# Side-chain swaps in a minibinder against an HNH nuclease domain-containing protein

The site on this HNH nuclease domain-containing protein posed a mixed chemical problem. Its helices displayed aliphatic and aromatic side chains, while adjoining loops exposed acidic groups and backbone atoms, so a binder had to cover nonpolar surface without leaving buried polar groups unpaired.

Target sequence: MTPLLPTPDHYLQNLITMTSPEAKRLWRRAIKEHFNCQCVYCGETYELQELTLDHVRPKCYGGEDLTSNLVPSCWKCNQAKGSSNWLSWMRATFGITPREDLILSHIN

Starting minibinder, 90 residues: SERARRGRRFLMRLVALFRRATLRMLEIAREYPPREAVRRIRRLAREVIEEVHRRMRERPELSPRVRRIARGLILFFDGQVFLHFFAQHR

The predicted pose of the binder on its target:
């Protein structure tokens, strides 16, 4: 992973490099690792390839592909939540859990 | 062409904006305790991304190609801020 360089000479190179498919894969992996490879909804730990990145605000409701809107989810939770409001669905499924605060602090 | 040159100038102005914001984030990281720095950096990143969306809306004549590149720069900026300031390191 390439850190941001403080000089103007490297900014364009960093931007070009980070638009590659490899850079996107590293970014998506970094999100999963930030959450310790756990589904944010059920809390279970998975291998990286078993996790998806779920849009907290669904794309059909205008959710963007920004880091703040992406959280790791297992396939079961992703399917069960679908396009539902994440908080309502999560409470209906699991009750009130401390994982709500983890998600809230990520999305602001 | 003139249209292509205007598109490149717009994109270079976005790069300059992202660069200035990144430099300010590095200053914030030095100036504030970690929790406060994280809050300020998140706020600044959101404000910068909102400003870029506003500039794109103000320029409806921008080609679809320029718009695609600008959206890519937004995602790059967002990802770099996350990787540099928020992702856990070993």
């Amino acid at each position: 992973m390439t850190p941001l360089l403080p000089t103007p000479d490297h900014y364009l190179q960093n931007l070009i490099t980070m638009t590659s498919p490899e850079a996107k894969r590293l970014w998506r992996r970094a999100i999963k690792e930030h959450f310790n490879c756990q589904c944010v909804y059920c809390g279970e730990t998975y291998e990286l390839q078993e996790l998806t990145l779920d849009h907290v605000r669904p794309k059909c409701y205008g959710g963007e592909d920004l880091t703040s809107n992406l959280v790791p989810s297992c396939w079961k939770c992703n399917q069960a939540k679908g396009s539902s409001n994440w908080l309502s669905w999560m409470r209906a499924t699991f009750g009130i859990t401390p994982r709500e605060d983890l998600i809230l602090s990520h999305i602001n | 062409s003139e249209r292509a040159r205007r598109g490149r100038r717009f994109l270079m102005r976005l790069v300059a904006l992202f660069r200035r914001a990144t430099l300010r984030m590095l200053e914030i990281a030095r100036e504030y305790p970690p929790r406060e720095a994280v809050r300020r950096i998140r706020r600044l990143a959101r404000e910068v991304i909102e400003e870029v969306h506003r500039r794109m809306r103000e320029r409806p004549e921008l080609s679809p190609r320029v718009r695609r590149i600008a959206r890519g720069l937004i995602l790059f900026f967002d990802g770099q801020v996350f990787l540099h300031f928020f992702a856990q390191h070993r």

All structures and binding effects described here were computed, not measured. Each design was compared with the baseline, the best design up to that point, and every swap refers to the binder.

## R19H, T22I and R42F

In binder helix 1, Arg19 lay against target Pro8 and Tyr11, and Thr22 against target Leu4. Arg42, in helix 2, grazed the target's C-terminus. The triple swap underperformed badly in silico. No reliable pose emerged, so contacts could not show which swap was responsible.

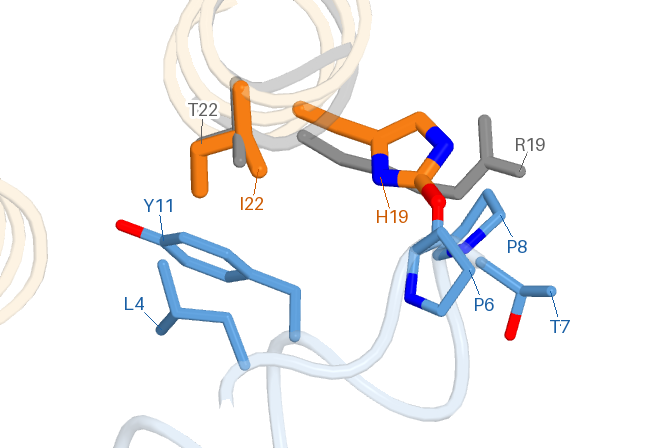
R19H and T22I near target Leu4, Pro8 and Tyr11, with old side chains in gray, new ones in orange and target residues in blue. Here and below, any dashes link polar atoms that lie close in one sampled model; the description keeps to bonds found in a majority of the models.

## Q80L

Gln80, in binder helix 3, touched target Leu4 and hydrogen-bonded to its backbone. With leucine there, the modelled interaction became much stronger, and this design became the baseline. Leu80 nestled among target Leu4, Tyr11, Asn14 and Leu15. Filling this largely nonpolar patch probably outweighed the lost hydrogen bond.

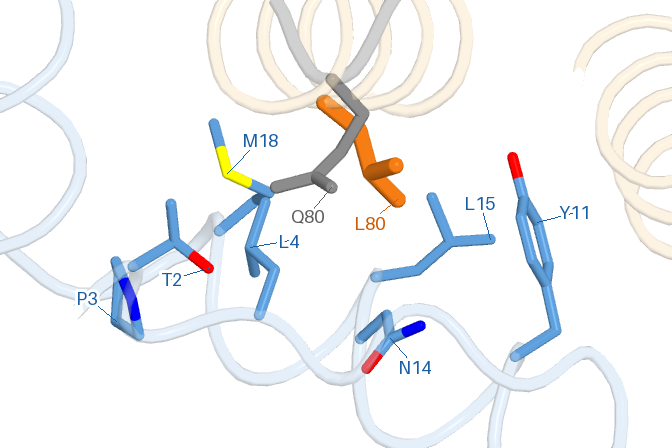
Q80L among target Leu4, Tyr11, Asn14 and Leu15.

## F76G

Phe76 of binder helix 3 rested on target Met18 and Thr19. Removing its side chain was predicted to stabilize the complex, and the swap was carried forward. Gly76 only brushed target Leu15 and Met18, but binder Phe18 gained a backbone hydrogen bond to target Tyr11. The bulky ring may have kept the neighboring helices from settling.

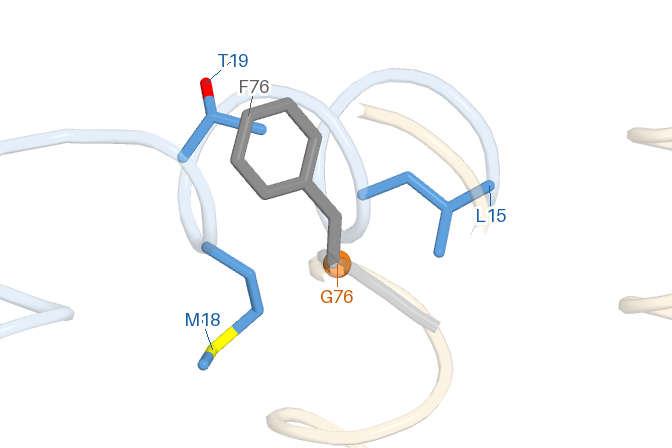
F76G beside target Leu15, Met18 and Thr19.

## T22M

Binder Thr22 now contacted target Leu4 and Tyr11 and hydrogen-bonded to the tyrosine. Methionine was predicted to be deleterious. It still touched Tyr11, but the Leu4 contact disappeared, as did the hydrogen bonds from binder positions 18 and 22. A compact hydroxyl-bearing side chain seemed to suit the tyrosine better.

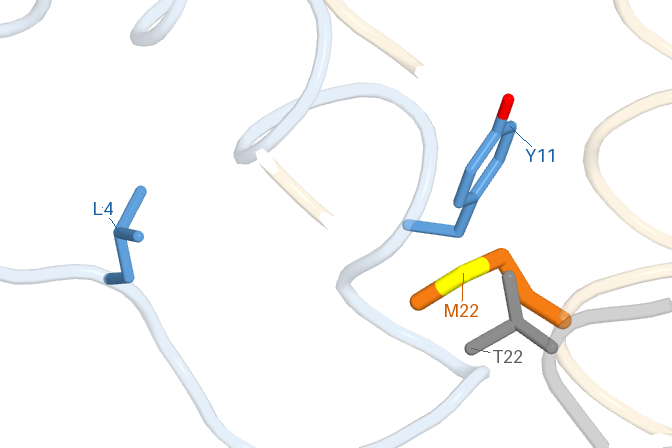
T22M with target Leu4 and Tyr11.

## D78N

Asp78, in binder helix 3, lay against target Leu66 and Thr67, hydrogen-bonding to both the backbone and side chain of Thr67. The predicted effect of asparagine was negative. Asn78 retained the hydrogen bonds but lost the packing against Thr67. A charged carboxylate may accept those bonds more strongly than a neutral amide.

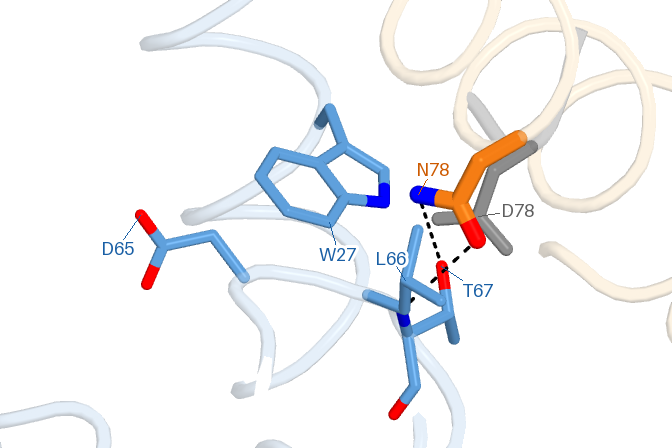
D78N near target Asp65, Leu66 and Thr67.

## R46W, L75M and F77N

These binder residues made only marginal contact: Arg46 in helix 2 with target Asn108, and in helix 3, Leu75 with target Asp65 and Leu66, and Phe77 with target Tyr11 and Leu15. The modelled interaction grew far weaker. Trp46 found no lasting partner, Met75 touched target Asp65, and Asn77 hydrogen-bonded to target Tyr11, which lost its bond to binder Phe18. Disturbance around the tyrosine was a plausible cause, although no swap was tested alone.

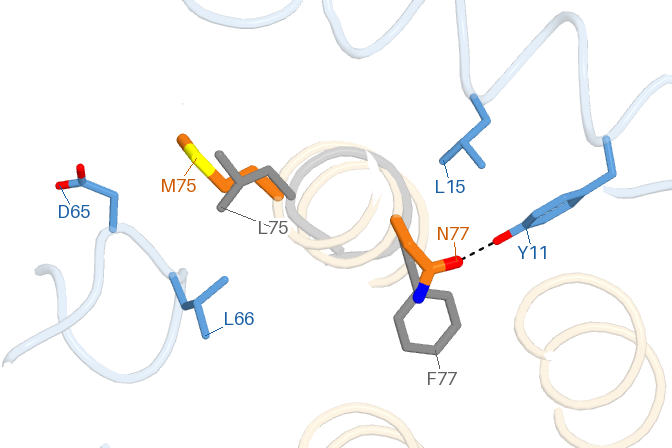
F77N and L75M with target Tyr11, Leu15, Asp65 and Leu66.

## F18M

Phe18 of binder helix 1 leaned on target Tyr11 and Leu15. Methionine was predicted to be neutral and was not adopted. It gave up Leu15 but preserved the packing and backbone hydrogen bond with Tyr11, suggesting that an aromatic ring was dispensable here.

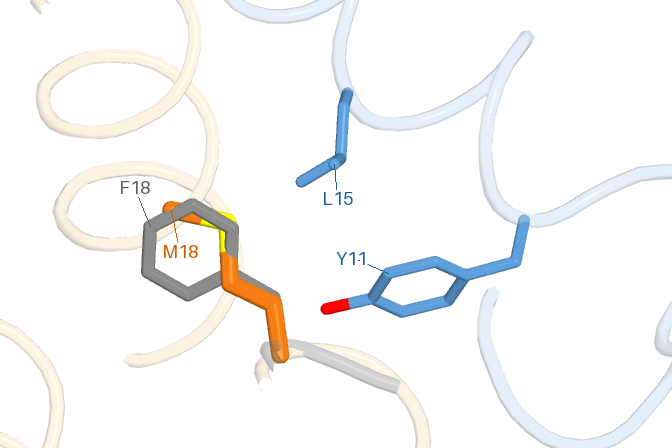
F18M beside target Tyr11 and Leu15.

## Q88P

Gln88, in the binder's terminal loop, skimmed target Glu33, His34 and Asn36. Proline left predicted binding essentially unchanged, and the baseline stood. Pro88 made no persistent contact, and this peripheral position probably had little to lose.

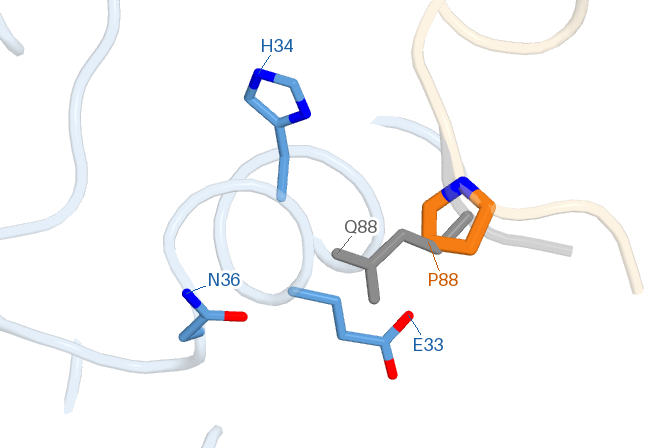
Q88P near target Glu33, His34 and Asn36.

## V15R, R46T and G76I

Val15 of binder helix 1 sat against target Leu12 and Leu15, whereas binder Arg46 and Gly76 scarcely reached the target. Together the swaps were predicted to destabilize the complex severely. Arg15 merely grazed target Tyr11, Thr46 had no stable contact, and Ile76 pressed on target Leu15 and Met18. Binder Phe18 and Thr22 lost their hydrogen bonds to target Tyr11. Charge beside the leucines, renewed bulk at position 76, or both could have contributed.

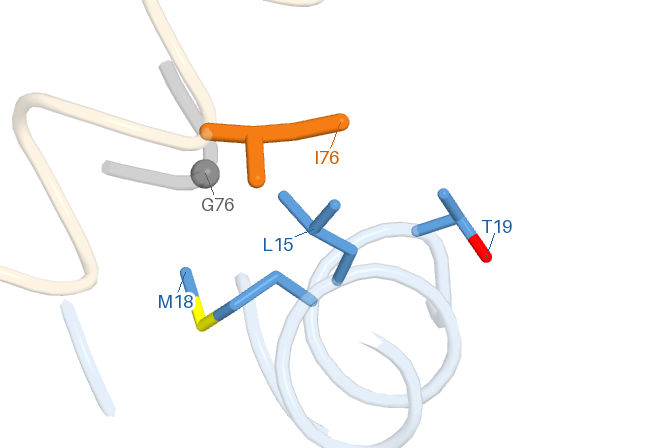
G76I beside target Leu15, Met18 and Thr19.

## F86P

Phe86, at the end of binder helix 3, lightly touched target His34. The proline design underperformed in silico. Pro86 held no steady contact, and because proline lacks a backbone amide hydrogen, it may have frayed the helix.

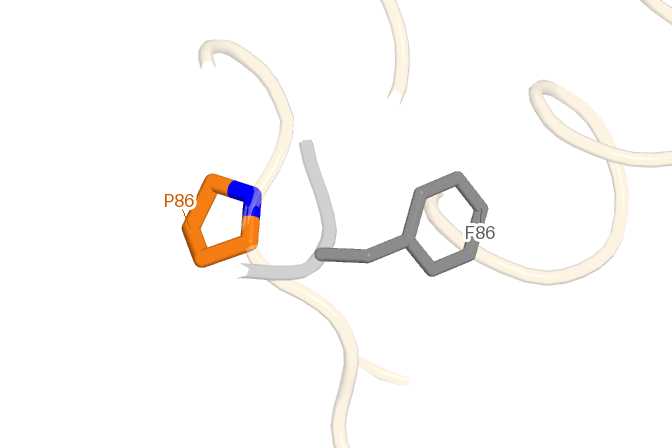
F86P, with no target residue close enough to be drawn.

## I74F

Ile74 of binder helix 3 just reached target Leu66. Phenylalanine performed about as well in silico and was not retained. The ring packed against Leu66, and binder Arg71 formed a salt bridge with target Asp65. The contacts did not explain why these additions brought no predicted gain.

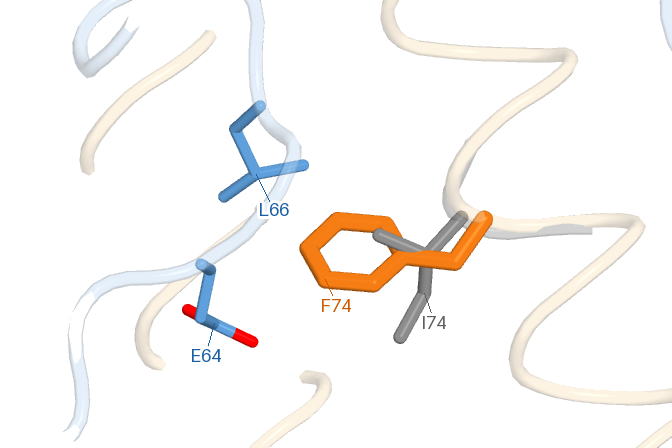
I74F near target Glu64 and Leu66.

## R19V

Binder Arg19 stretched along target Pro8 and Tyr11. With valine, the modelled interaction got weaker. Val19 touched target Pro6 and Tyr11, while binder Val15 lost its leucine contacts and binder Phe18 its hydrogen bond. The shorter, branched side chain may have shifted how helix 1 sat.

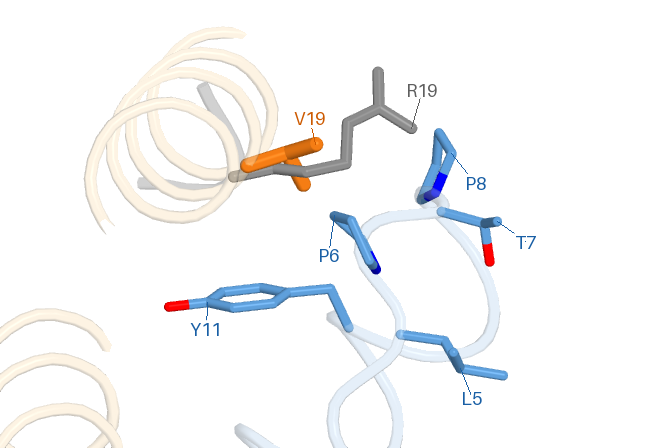
R19V near target Pro6, Pro8 and Tyr11.

## T22F, D78T and G79L

Binder Thr22 and Asp78 hydrogen-bonded to target Tyr11 and Thr67, respectively, and Gly79 in helix 3 lay at the edge of target Met18 and Trp27. The predicted effect was strongly negative. The binder could not be placed with confidence. Altering both polar anchors was a likely cause, but the individual effects could not be separated.

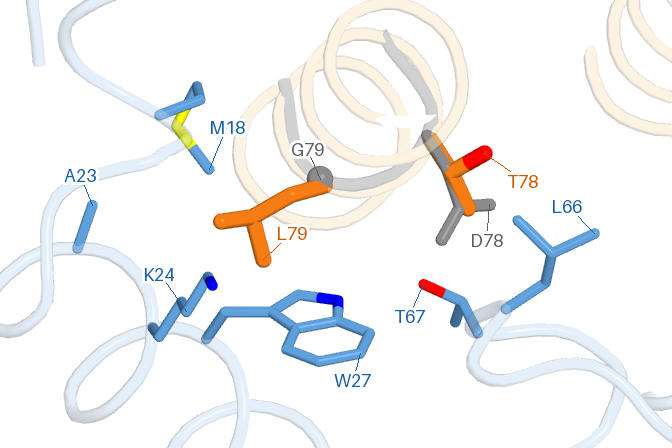
D78T and G79L laid onto the earlier design's pose, near target Met18, Trp27, Leu66 and Thr67.

## R42K, L80M and Q88P

Binder Arg42 hydrogen-bonded to the backbone of target Ser105 and touched target Asn108. Binder Leu80 contacted target Leu4, Tyr11 and Asn14, and Gln88 remained peripheral. The combination was predicted to be neutral, leaving the baseline in place. Lys42 bonded to the backbone of target Ser105, His106 and Asn108, Met80 additionally reached target Leu15 and Met18, and Pro88 had no steady partner. Conserving charge at position 42 and nonpolar character at position 80 probably accounted for the tolerance.

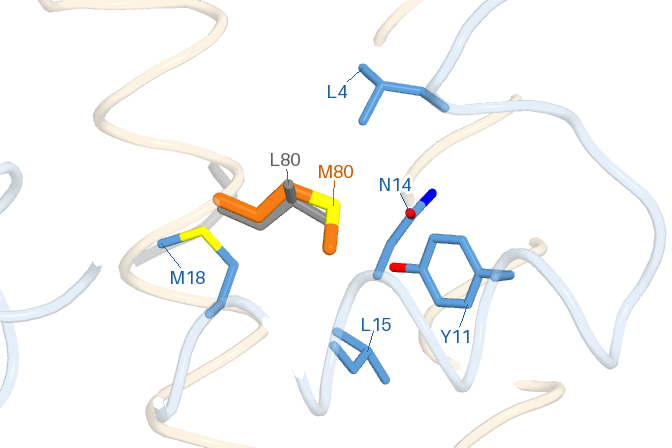
L80M among target Leu4, Tyr11, Asn14, Leu15 and Met18.

## V15F

Binder Val15 fitted against target Leu12 and Leu15. Enlarging it to phenylalanine was predicted to be deleterious. The ring met target Tyr11 and Leu12 but left Leu15, perhaps because it was too large for valine's place by the leucines.

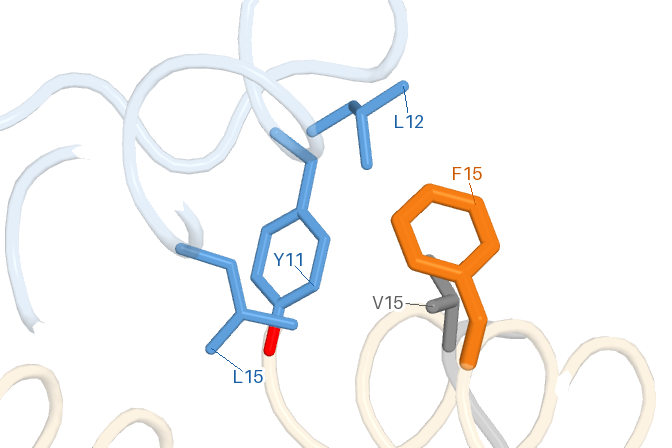
V15F beside target Tyr11, Leu12 and Leu15.

## R42K, G79R and F86I

Binder Arg42 engaged target Ser105 and Asn108, Gly79 hardly touched target Met18 and Trp27, and Phe86 brushed target His34. This design outperformed the baseline in silico, and all three swaps were kept. Arg79 lay along target Met18, Lys24 and Trp27 and hydrogen-bonded to the Met18 backbone. Lys42 kept the Ser105 bond, and Ile86 stayed marginal. Arg79, with its long stem and polar tip, was the likeliest contributor, though no design isolated it.

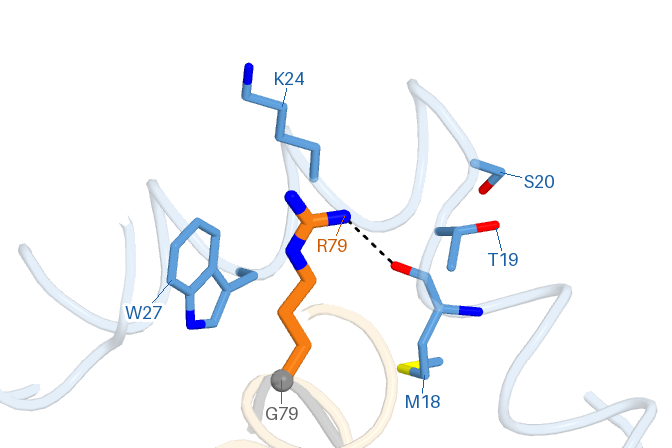
G79R among target Met18, Lys24 and Trp27.

## D78I

Binder Asp78 still contacted target Leu66 and hydrogen-bonded to target Thr67. Isoleucine was predicted to destabilize the complex greatly and was not kept. Ile78 touched only Leu66, and binder His53 lost a hydrogen bond to target Glu64. A nonpolar side chain presumably left the polar groups of Thr67 without a partner.

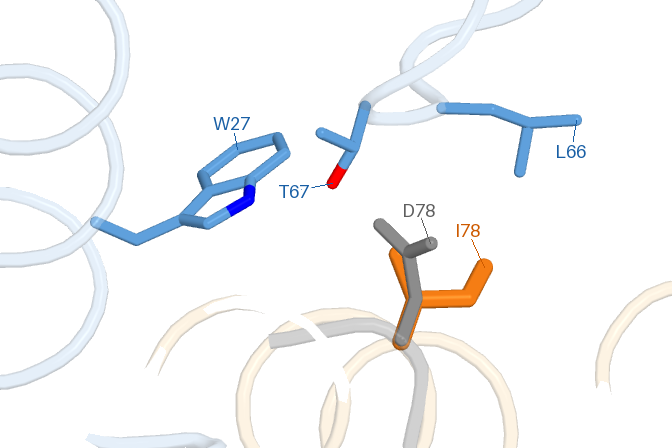
D78I near target Trp27, Leu66 and Thr67.

## The final design and what the target favored

The best design combined Q80L, F76G, R42K, G79R and F86I. It far outperformed the start in silico, with a confidently predicted interface.

Final sequence: SERARRGRRFLMRLVALFRRATLRMLEIAREYPPREAVRRIKRLAREVIEEVHRRMRERPELSPRVRRIARGLILGFDRLVFLHFIAQHR

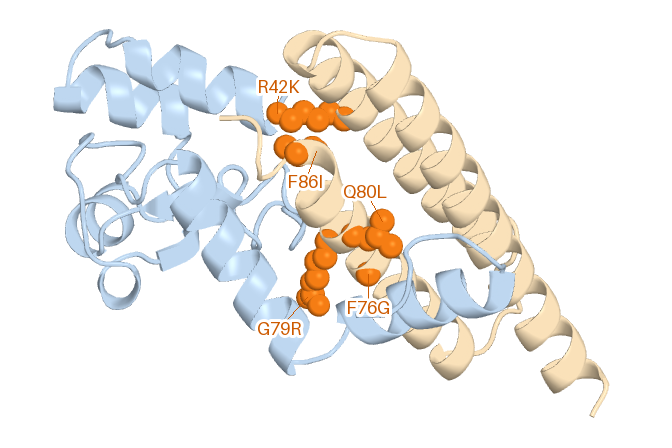
The final complex, with the target in pale blue, the binder in pale orange and side chains that differ from the start as orange spheres.

On binder helix 3, the predictions favored leucine or methionine at position 80, facing target Leu4 and Tyr11, and aspartate at 78 to hydrogen-bond with target Thr67. They also favored glycine at 76 and, less certainly, arginine at 79 against target Met18 and Trp27. Binder Phe82, never varied, covered target Trp27, Ala30, Ile31 and His34. On helix 1, they favored a compact nonpolar Val15, a long Arg19 and a hydrogen-bonding Thr22 around target Tyr11. Binder positions 18, 42, 74 and 88 tolerated some change.

The predictions argued against removing the carboxylate at position 78, placing bulk at 15, 22 or 76, leaving a polar amide at 80, or putting proline at 86 within the helix.